# Editing a nanobody against an HxlR-type helix-turn-helix protein

The target was a bacterial protein containing an HxlR-type helix-turn-helix domain. Its binding site was mostly helical, with some adjoining loop, and mixed exposed hydrophobic side chains with polar and charged ones. Nothing here was tested at the bench: the structures and all changes in binding were computed.

Target sequence: MAKQTTAKPSSTGGCPLLECLSVIGGAWGPSIIWNLSHGPMRFSELKSSITQVSPKVLTTRLKELEANGVVDRRVLDTSPPSVEYSLNEFGHRLVPAIEAIAKVGMDICAAREAEKETAA

Starting nanobody (VHH), numbered sequentially rather than by an antibody scheme: EVQLVESGGGLVQPGGSLTLSCAASGFAVSKYTTAWYRQAPGKKRELVAGVFANDRTEYMDSVKGRFTISRDNAKNSVYLQMNSLRAEDTAVYYCAAFSNDPGRSEYWGQGTLVTVSS

Here is the predicted structure of the unmutated complex.
């Protein structure tokens, strides 16, 4: 998804890896996508699931993910009205990639912990 | 304070079964990716089974069909049911929890020994 507001060429040059990393690389981005992989969530549910994020930061990151075409925002016809966030098709396609990265990260942590055991 | 306490290890004959338990305190297991790793002497610590916060499970190839990971949110515990045990399953088994949030990212138990020997 292009975010350019002018007719100037993109600075990323169309590198698919850099495009993906620019989408998921901000703080809390992968966490938001991962939580939404289970289904749509209201803001308060996301905040509760990502306990350390401030409401201001969560709002900013959701706006960025929406602008990047990863998250959809829907105003529900409730009384009072409420807002629901969900992954769109592109967002769902990012989930396996994030899980693969997370698995590598888990194994790195495991190797580091094993080194502590043997170095003792 | 966060703690993970494993139990259920022991000596078992080949073909036998064991259930490992991991009792968590200081956080809700439903909000973390939880996993069992194992380490035999002189070997790398390797993922055995995991359950992600979105309830998806993953198993190493050699244990598929023999081991089952499960999570009990009411007891704040994670279990590994190990069936059809083989000598190669002998290792210290560790419970681990990995945060979905940036910052503090992992917690480890002290391990429980599983020995498969005739």
């Amino acid at each position: 998804m292009a975010k350019q507001t002018t007719a100037k060429p993109s600075s990323t040059g169309g590198c698919p890896l850099l495009e993906c990393l620019s989408v998921i690389g901000g703080a809390w981005g992968p966490s938001i996508i991962w939580n939404l992989s289970h289904g749509p969530m209201r803001f308060s549910e996301l905040k509760s699931s990502i306990t350390q994020v401030s409401p201001k930061v969560l709002t900013t990151r959701l706006k960025e993910l929406e602008a990047n075409g990863v998250v959809d925002r829907r105003v529900l016809d409730t009384s009072p009205p409420s807002v629901e966030y969900s992954l769109n098709e592109f967002g769902h396609r990012l989930v396996p990639a994030i899980e693969a990265i997370a698995k590598v990260g888990m194994d790195i942590c495991a190797a580091r912990e094993a080194e502590k055991e043997t170095a003792a | 304070e966060v703690q993970l306490v494993e139990s259920g290890g022991g000596l078992v004959q080949p073909g036998g079964s064991l259930t490992l338990s991991c009792a968590a305190s200081g956080f809700a297991v439903s909000k973390y990716t939880t996993a069992w790793y194992r380490q035999a002497p002189g070997k790398k610590r390797e993922l055995v089974a995991g359950v992600f916060a979105n309830d998806r499970t993953e198993y190493m190839d050699s244990v598929k069909g023999r081991f089952t990971i499960s999570r009990d949110n009411a007891k704040n515990s994670v279990y590994l049911q190990m069936n059809s045990l083989r000598a190669e399953d002998t290792a210290v088994y560790y419970c681990a929890a990995f945060s979905n949030d940036p910052g503090r990212s992992e917690y480890w138990g002290q391990g429980t020994l599983v020995t498969v020997s005739s």

In the starting model, the binder's CDR1 met target M106, its CDR2 met target W34, H38, E99 and K103, and its CDR3 spanned from target W28 to R112. Framework residues also lay against the target helix around A110. Each design was made from the template, meaning the best design up to that point, and compared with it.

Design 1. I'd call T33->M in CDR1 with E106->I in CDR3 a predicted loser for binding the target. In the template, binder T33 rested on target M106, while binder E106 lay against target C109 and formed a salt bridge with R112. Isoleucine cannot make that bridge, but the variant could not be placed reliably, and neither edit could be blamed alone. Both were dropped.

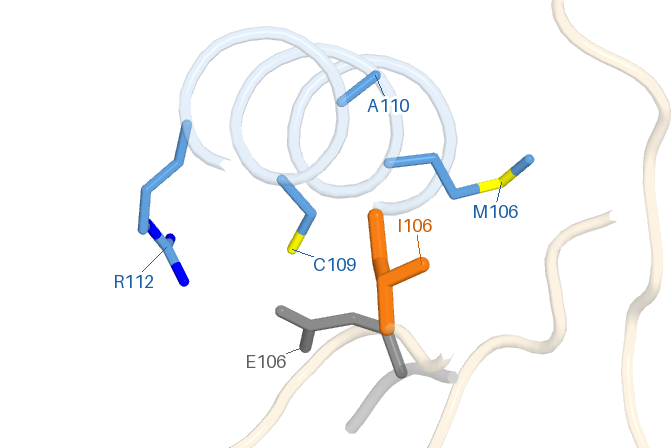
E106->I, with the variant laid onto the template's pose, showing the old side chain in gray, the new one in orange and target M106, C109, A110 and R112 in blue. Each close-up shows one of several predicted models, with close polar atoms joined by dashes; only those that persist from model to model count as bonds in the text.

Design 2. What happened to predicted binding with F52->D was that it fell sharply. This CDR2 phenylalanine had leaned on target W34, and with aspartate the model found no convincing placement for the binder. Trading a large ring for a small charged group probably removed hydrophobic contact and made the position costly to bury. F52 stayed.

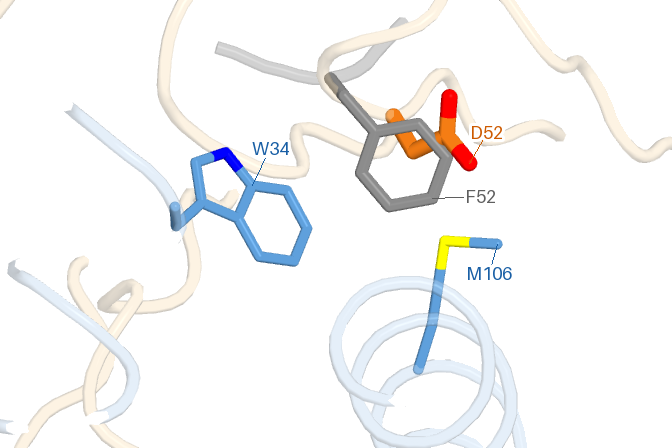
F52->D, shown with target W34 and M106.

Design 3. Against the target, the variant with D55->L and D101->L was predicted to perform worse than the template. Binder D55 in CDR2 had only grazed target H38, and binder D101 in CDR3 had sat against target W28. The variant's binding geometry was uncertain, so contacts could not explain the loss or divide it between the leucines. Neither was kept.

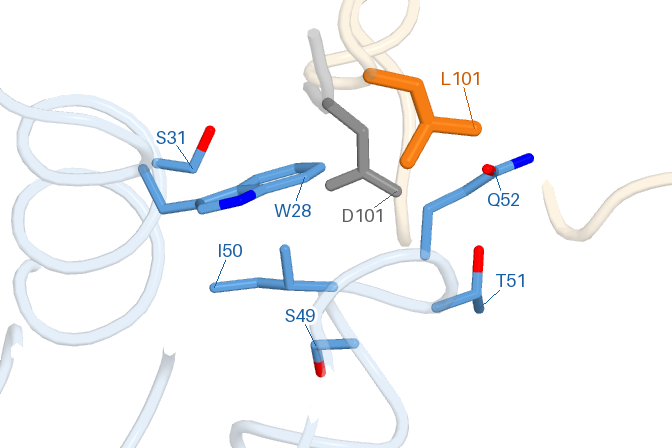
D101->L, shown with target W28, S31 and S49 through Q52.

Design 4. I'd count F52->M with N54->K, both in CDR2, as a loser for modelled binding. The pair removed the ring that met target W34 and replaced an asparagine that hydrogen-bonded to target E99 and, through a backbone link, to H38. No dependable structure emerged to show what the longer, flexible side chains did instead. Either edit might have been responsible, and the template stood.

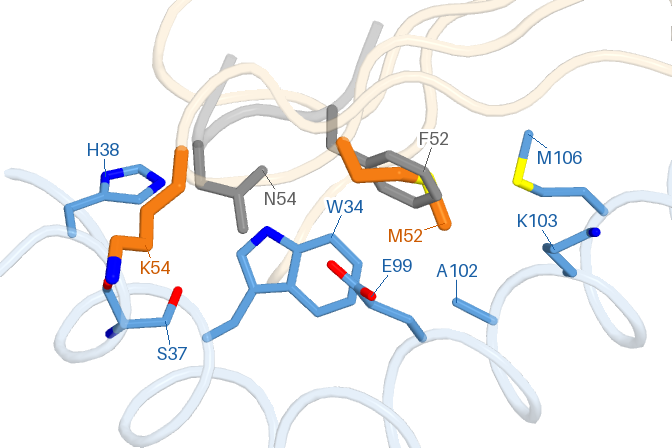
F52->M and N54->K, shown with target W34, H38, E99, K103 and M106.

Design 5. With P102->T in CDR3, computed binding stayed about where it was. The proline had rested against target W28, whereas the threonine made a backbone hydrogen bond with target Q52. Binder R56 also settled against target E99. The new contacts seemed roughly to repay the lost one, and the template kept its proline.

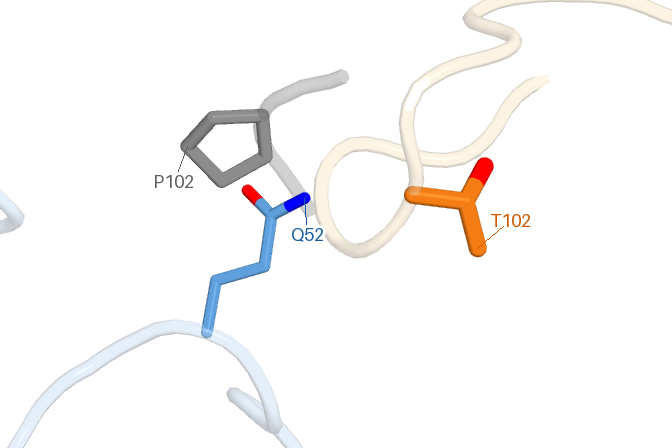
P102->T beside target Q52, with the old binder laid onto the new pose.

Design 6. The variant with N100->M and E106->N, both in CDR3, was predicted to perform better against the target than the template. Binder M100 kept the backbone hydrogen bond to target S31 and the contact with W34, and also reached target A102. Binder N106 gave up the salt bridge to target R112 and only brushed C109, while binder R104 gained a hydrogen bond to the backbone of target S49. Methionine plausibly suited the nonpolar patch, though this design alone could not apportion the credit. Both edits entered the template.

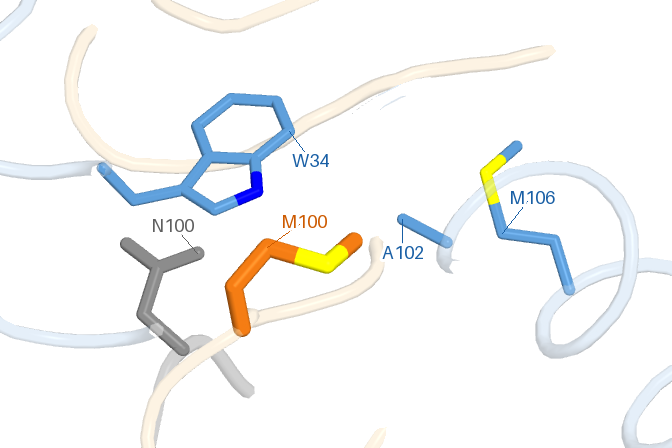
N100->M, shown with target W34, A102 and M106.

Design 7. I'd call R104->E neutral for predicted binding. This CDR3 arginine had hydrogen-bonded to the backbone of target S49, and the glutamate bonded to target T51 instead, while binder R56 gained close contact with target E99. The tolerance of a charge reversal suggested that this polar stretch of the target offered partners to donors and acceptors alike. R104 was retained.

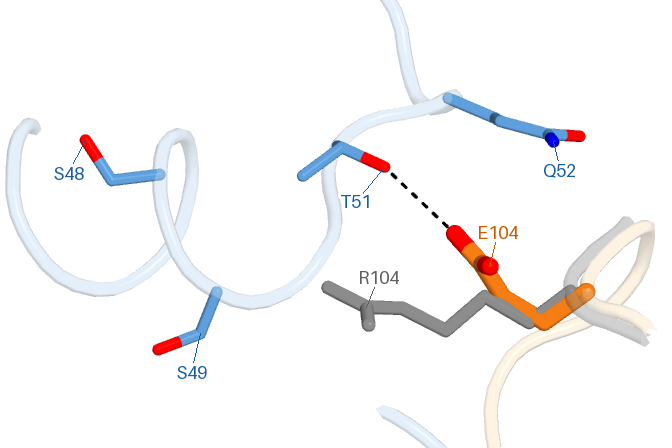
R104->E, shown with target S48, S49, T51 and Q52.

Design 8. What happened to modelled binding with M100->S was that it went down. Serine still touched target W34, but lost the contact with A102 and the backbone hydrogen bond to S31. Because this edit came alone, it showed that the methionine mattered in the model, probably by covering a hydrophobic surface that a short polar side chain could not span. M100 remained.

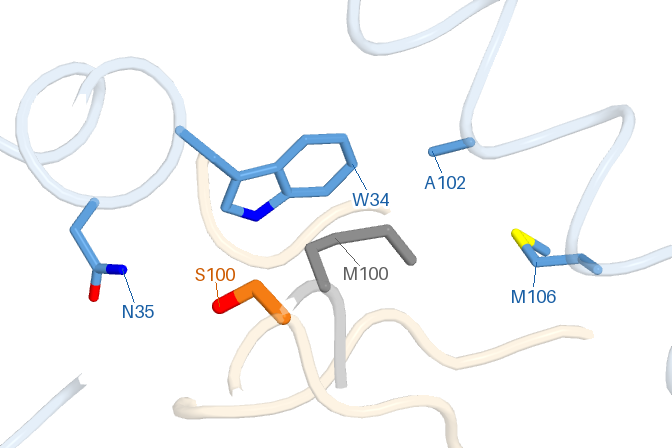
M100->S, shown with target W34, N35, A102 and M106.

Design 9. Against the target, the variant with R56->K in CDR2 and F98->V in CDR3 did worse than the template in the prediction. Lysine preserved the salt bridge to target E99. Binder F98 had covered target M106 and C109, whereas the smaller valine reached only M106. The reduced coverage was a plausible cause, but the edits were not separated, and both were set aside.

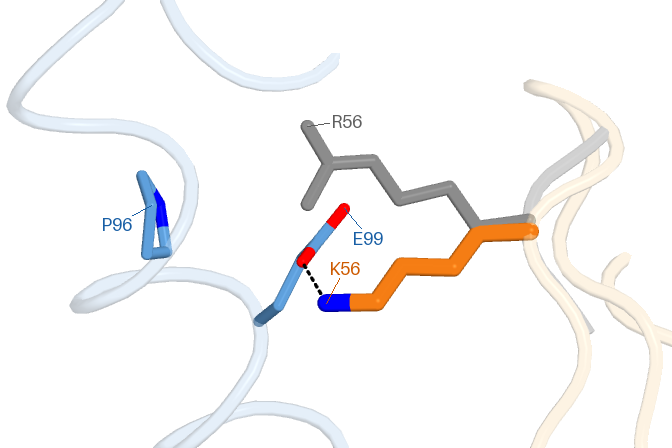
R56->K, shown with target P96 and E99.

Design 10. I'd call N54->R in CDR2 a predicted winner for binding the target. The arginine's own contacts did not explain this, since it lost the asparagine's hydrogen bonds to target H38 and E99 and merely skimmed S37, H38 and H92. Its neighbours changed, however. Binder F52 exchanged target W34 for M106, and binder A53 took up W34 and made a backbone hydrogen bond with target E99. The gain may therefore have come from a reseating of the loop. R54 was carried forward.

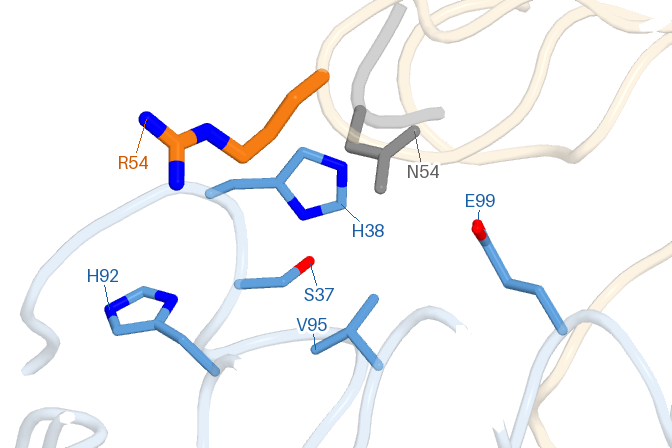
N54->R, shown with target S37, H38, H92, V95 and E99.

Design 11. With T33->I in CDR1, predicted binding went up. Threonine had touched target M106, and isoleucine held that contact while extending to target W34. Both side chains branch at the beta carbon, so the edit probably preserved the local shape while replacing a hydroxyl with more hydrocarbon between hydrophobic neighbours. This design became the template.

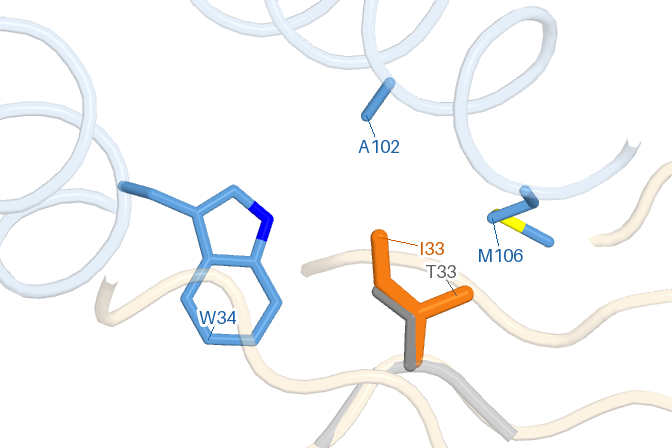
T33->I, shown with target W34, A102 and M106.

Design 12. The D101->N variant was computed to perform on par with the template against the target. By this stage, binder D101 hydrogen-bonded to target N35 and lay against I50. Asparagine did the same and added a hydrogen bond to the backbone of target S49. The negative charge thus seemed dispensable, and the extra bond may simply have replaced one with water. The edit was not adopted.

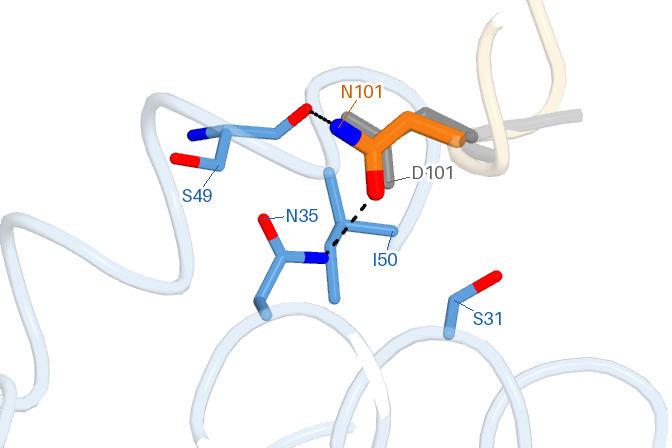
D101->N, shown with target S31, N35, S49 and I50.

Design 13. I'd judge F52->L a loser for expected binding. In this template, the binder's ring lay across target E99, K103 and M106, but leucine kept only E99. Binder L47 also lost touch with target K103, although binder E58 gained packing there. Hydrophobic character alone was apparently no substitute for the breadth of the ring, and F52 was kept.

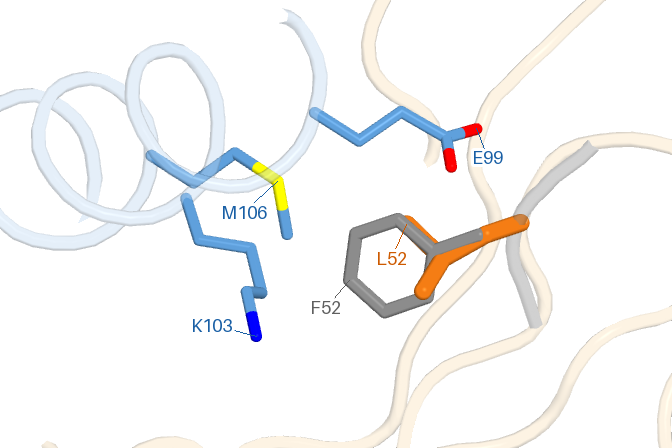
F52->L, shown with target E99, K103 and M106.

Design 14. What happened to computed binding with D101->G was that it declined. Glycine lost the hydrogen bond to target N35 and the contact with I50, leaving only a glancing approach to S31. Removing the side chain probably cost CDR3 an anchor and may also have made the loop floppier. The template was unchanged.

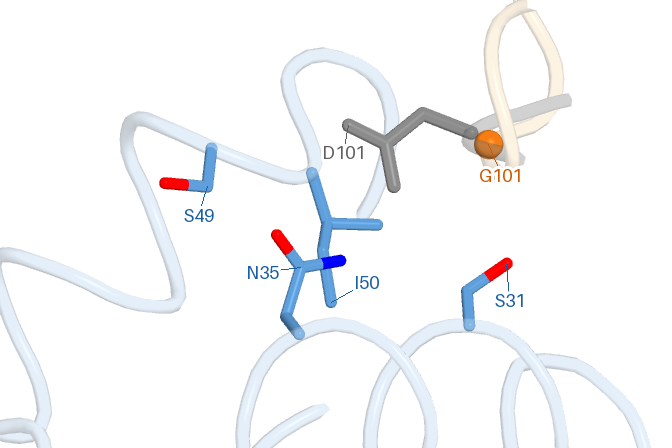
D101->G, shown with target S31, N35, S49 and I50.

Design 15. Against the target, the F52->I variant was predicted to perform far worse than the template. Isoleucine reached target E99 and K103 but not M106. The losses also spread: binder L47 left target K103, binder A53 lost its backbone hydrogen bond with target E99, and binder R104 lost its bond to target S49. Branching close to the backbone may have disturbed the binder's seating more than leucine did. The edit was discarded.

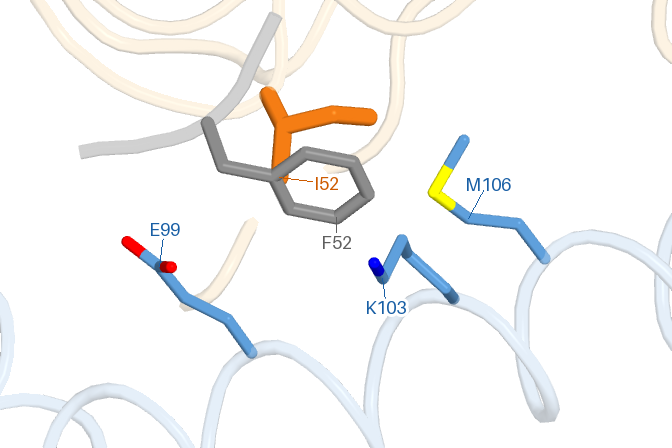
F52->I, shown with target E99, K103 and M106.

Design 16. I'd call D101->H with P102->Q a loser for predicted binding. Binder H101 stayed against target I50 but lacked the hydrogen bond to N35, while binder Q102 met target W28 as the proline had. The missing bond echoed the glycine result, although a cost from losing the rigid proline could not be excluded. Neither edit was carried forward.

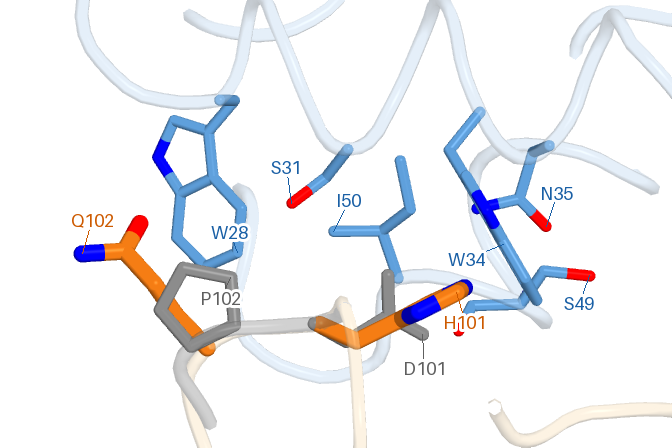
D101->H and P102->Q, shown with target W28, S31, W34, N35, S49 and I50.

The best overall was design 11, which carried T33->I, N54->R, N100->M and E106->N. It was predicted to bind far better than the starting nanobody, and its interface was modelled with confidence.

Final sequence: EVQLVESGGGLVQPGGSLTLSCAASGFAVSKYITAWYRQAPGKKRELVAGVFARDRTEYMDSVKGRFTISRDNAKNSVYLQMNSLRAEDTAVYYCAAFSMDPGRSNYWGQGTLVTVSS

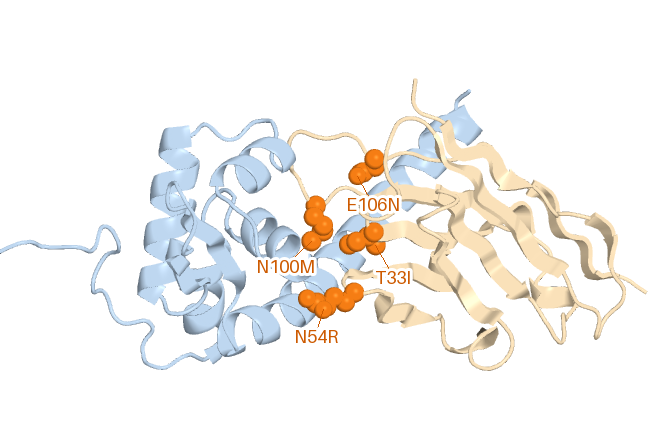
The whole final complex, with the target in pale blue, the binder in pale orange and the side chains that differ from the start as orange spheres.

Taken together, the predictions favored hydrophobic coverage of target W34, A102 and M106. On the binder, that meant a branched isoleucine at 33, a long methionine at 100 and a broad aromatic ring at 52, supported by A53 and F98. Around this core, they favored aspartate or asparagine at binder position 101, able to hydrogen-bond to target N35 while touching I50, and arginine at binder position 54, apparently for its effect on the neighbouring loop residues.

The best model also paired binder R56 with target E99 and binder E58 with target K103, and set framework residues Y37, R45, Y94 and W108 along the target helix from M106 to E117, though none of these binder residues was edited on its own. Binder positions 102 and 104 tolerated threonine and glutamate respectively, and the salt bridge from binder position 106 was not essential. The predictions argued against serine at binder position 100, against stripping the side chain from 101 and, most strongly, against replacing the ring at 52, especially with aspartate or isoleucine.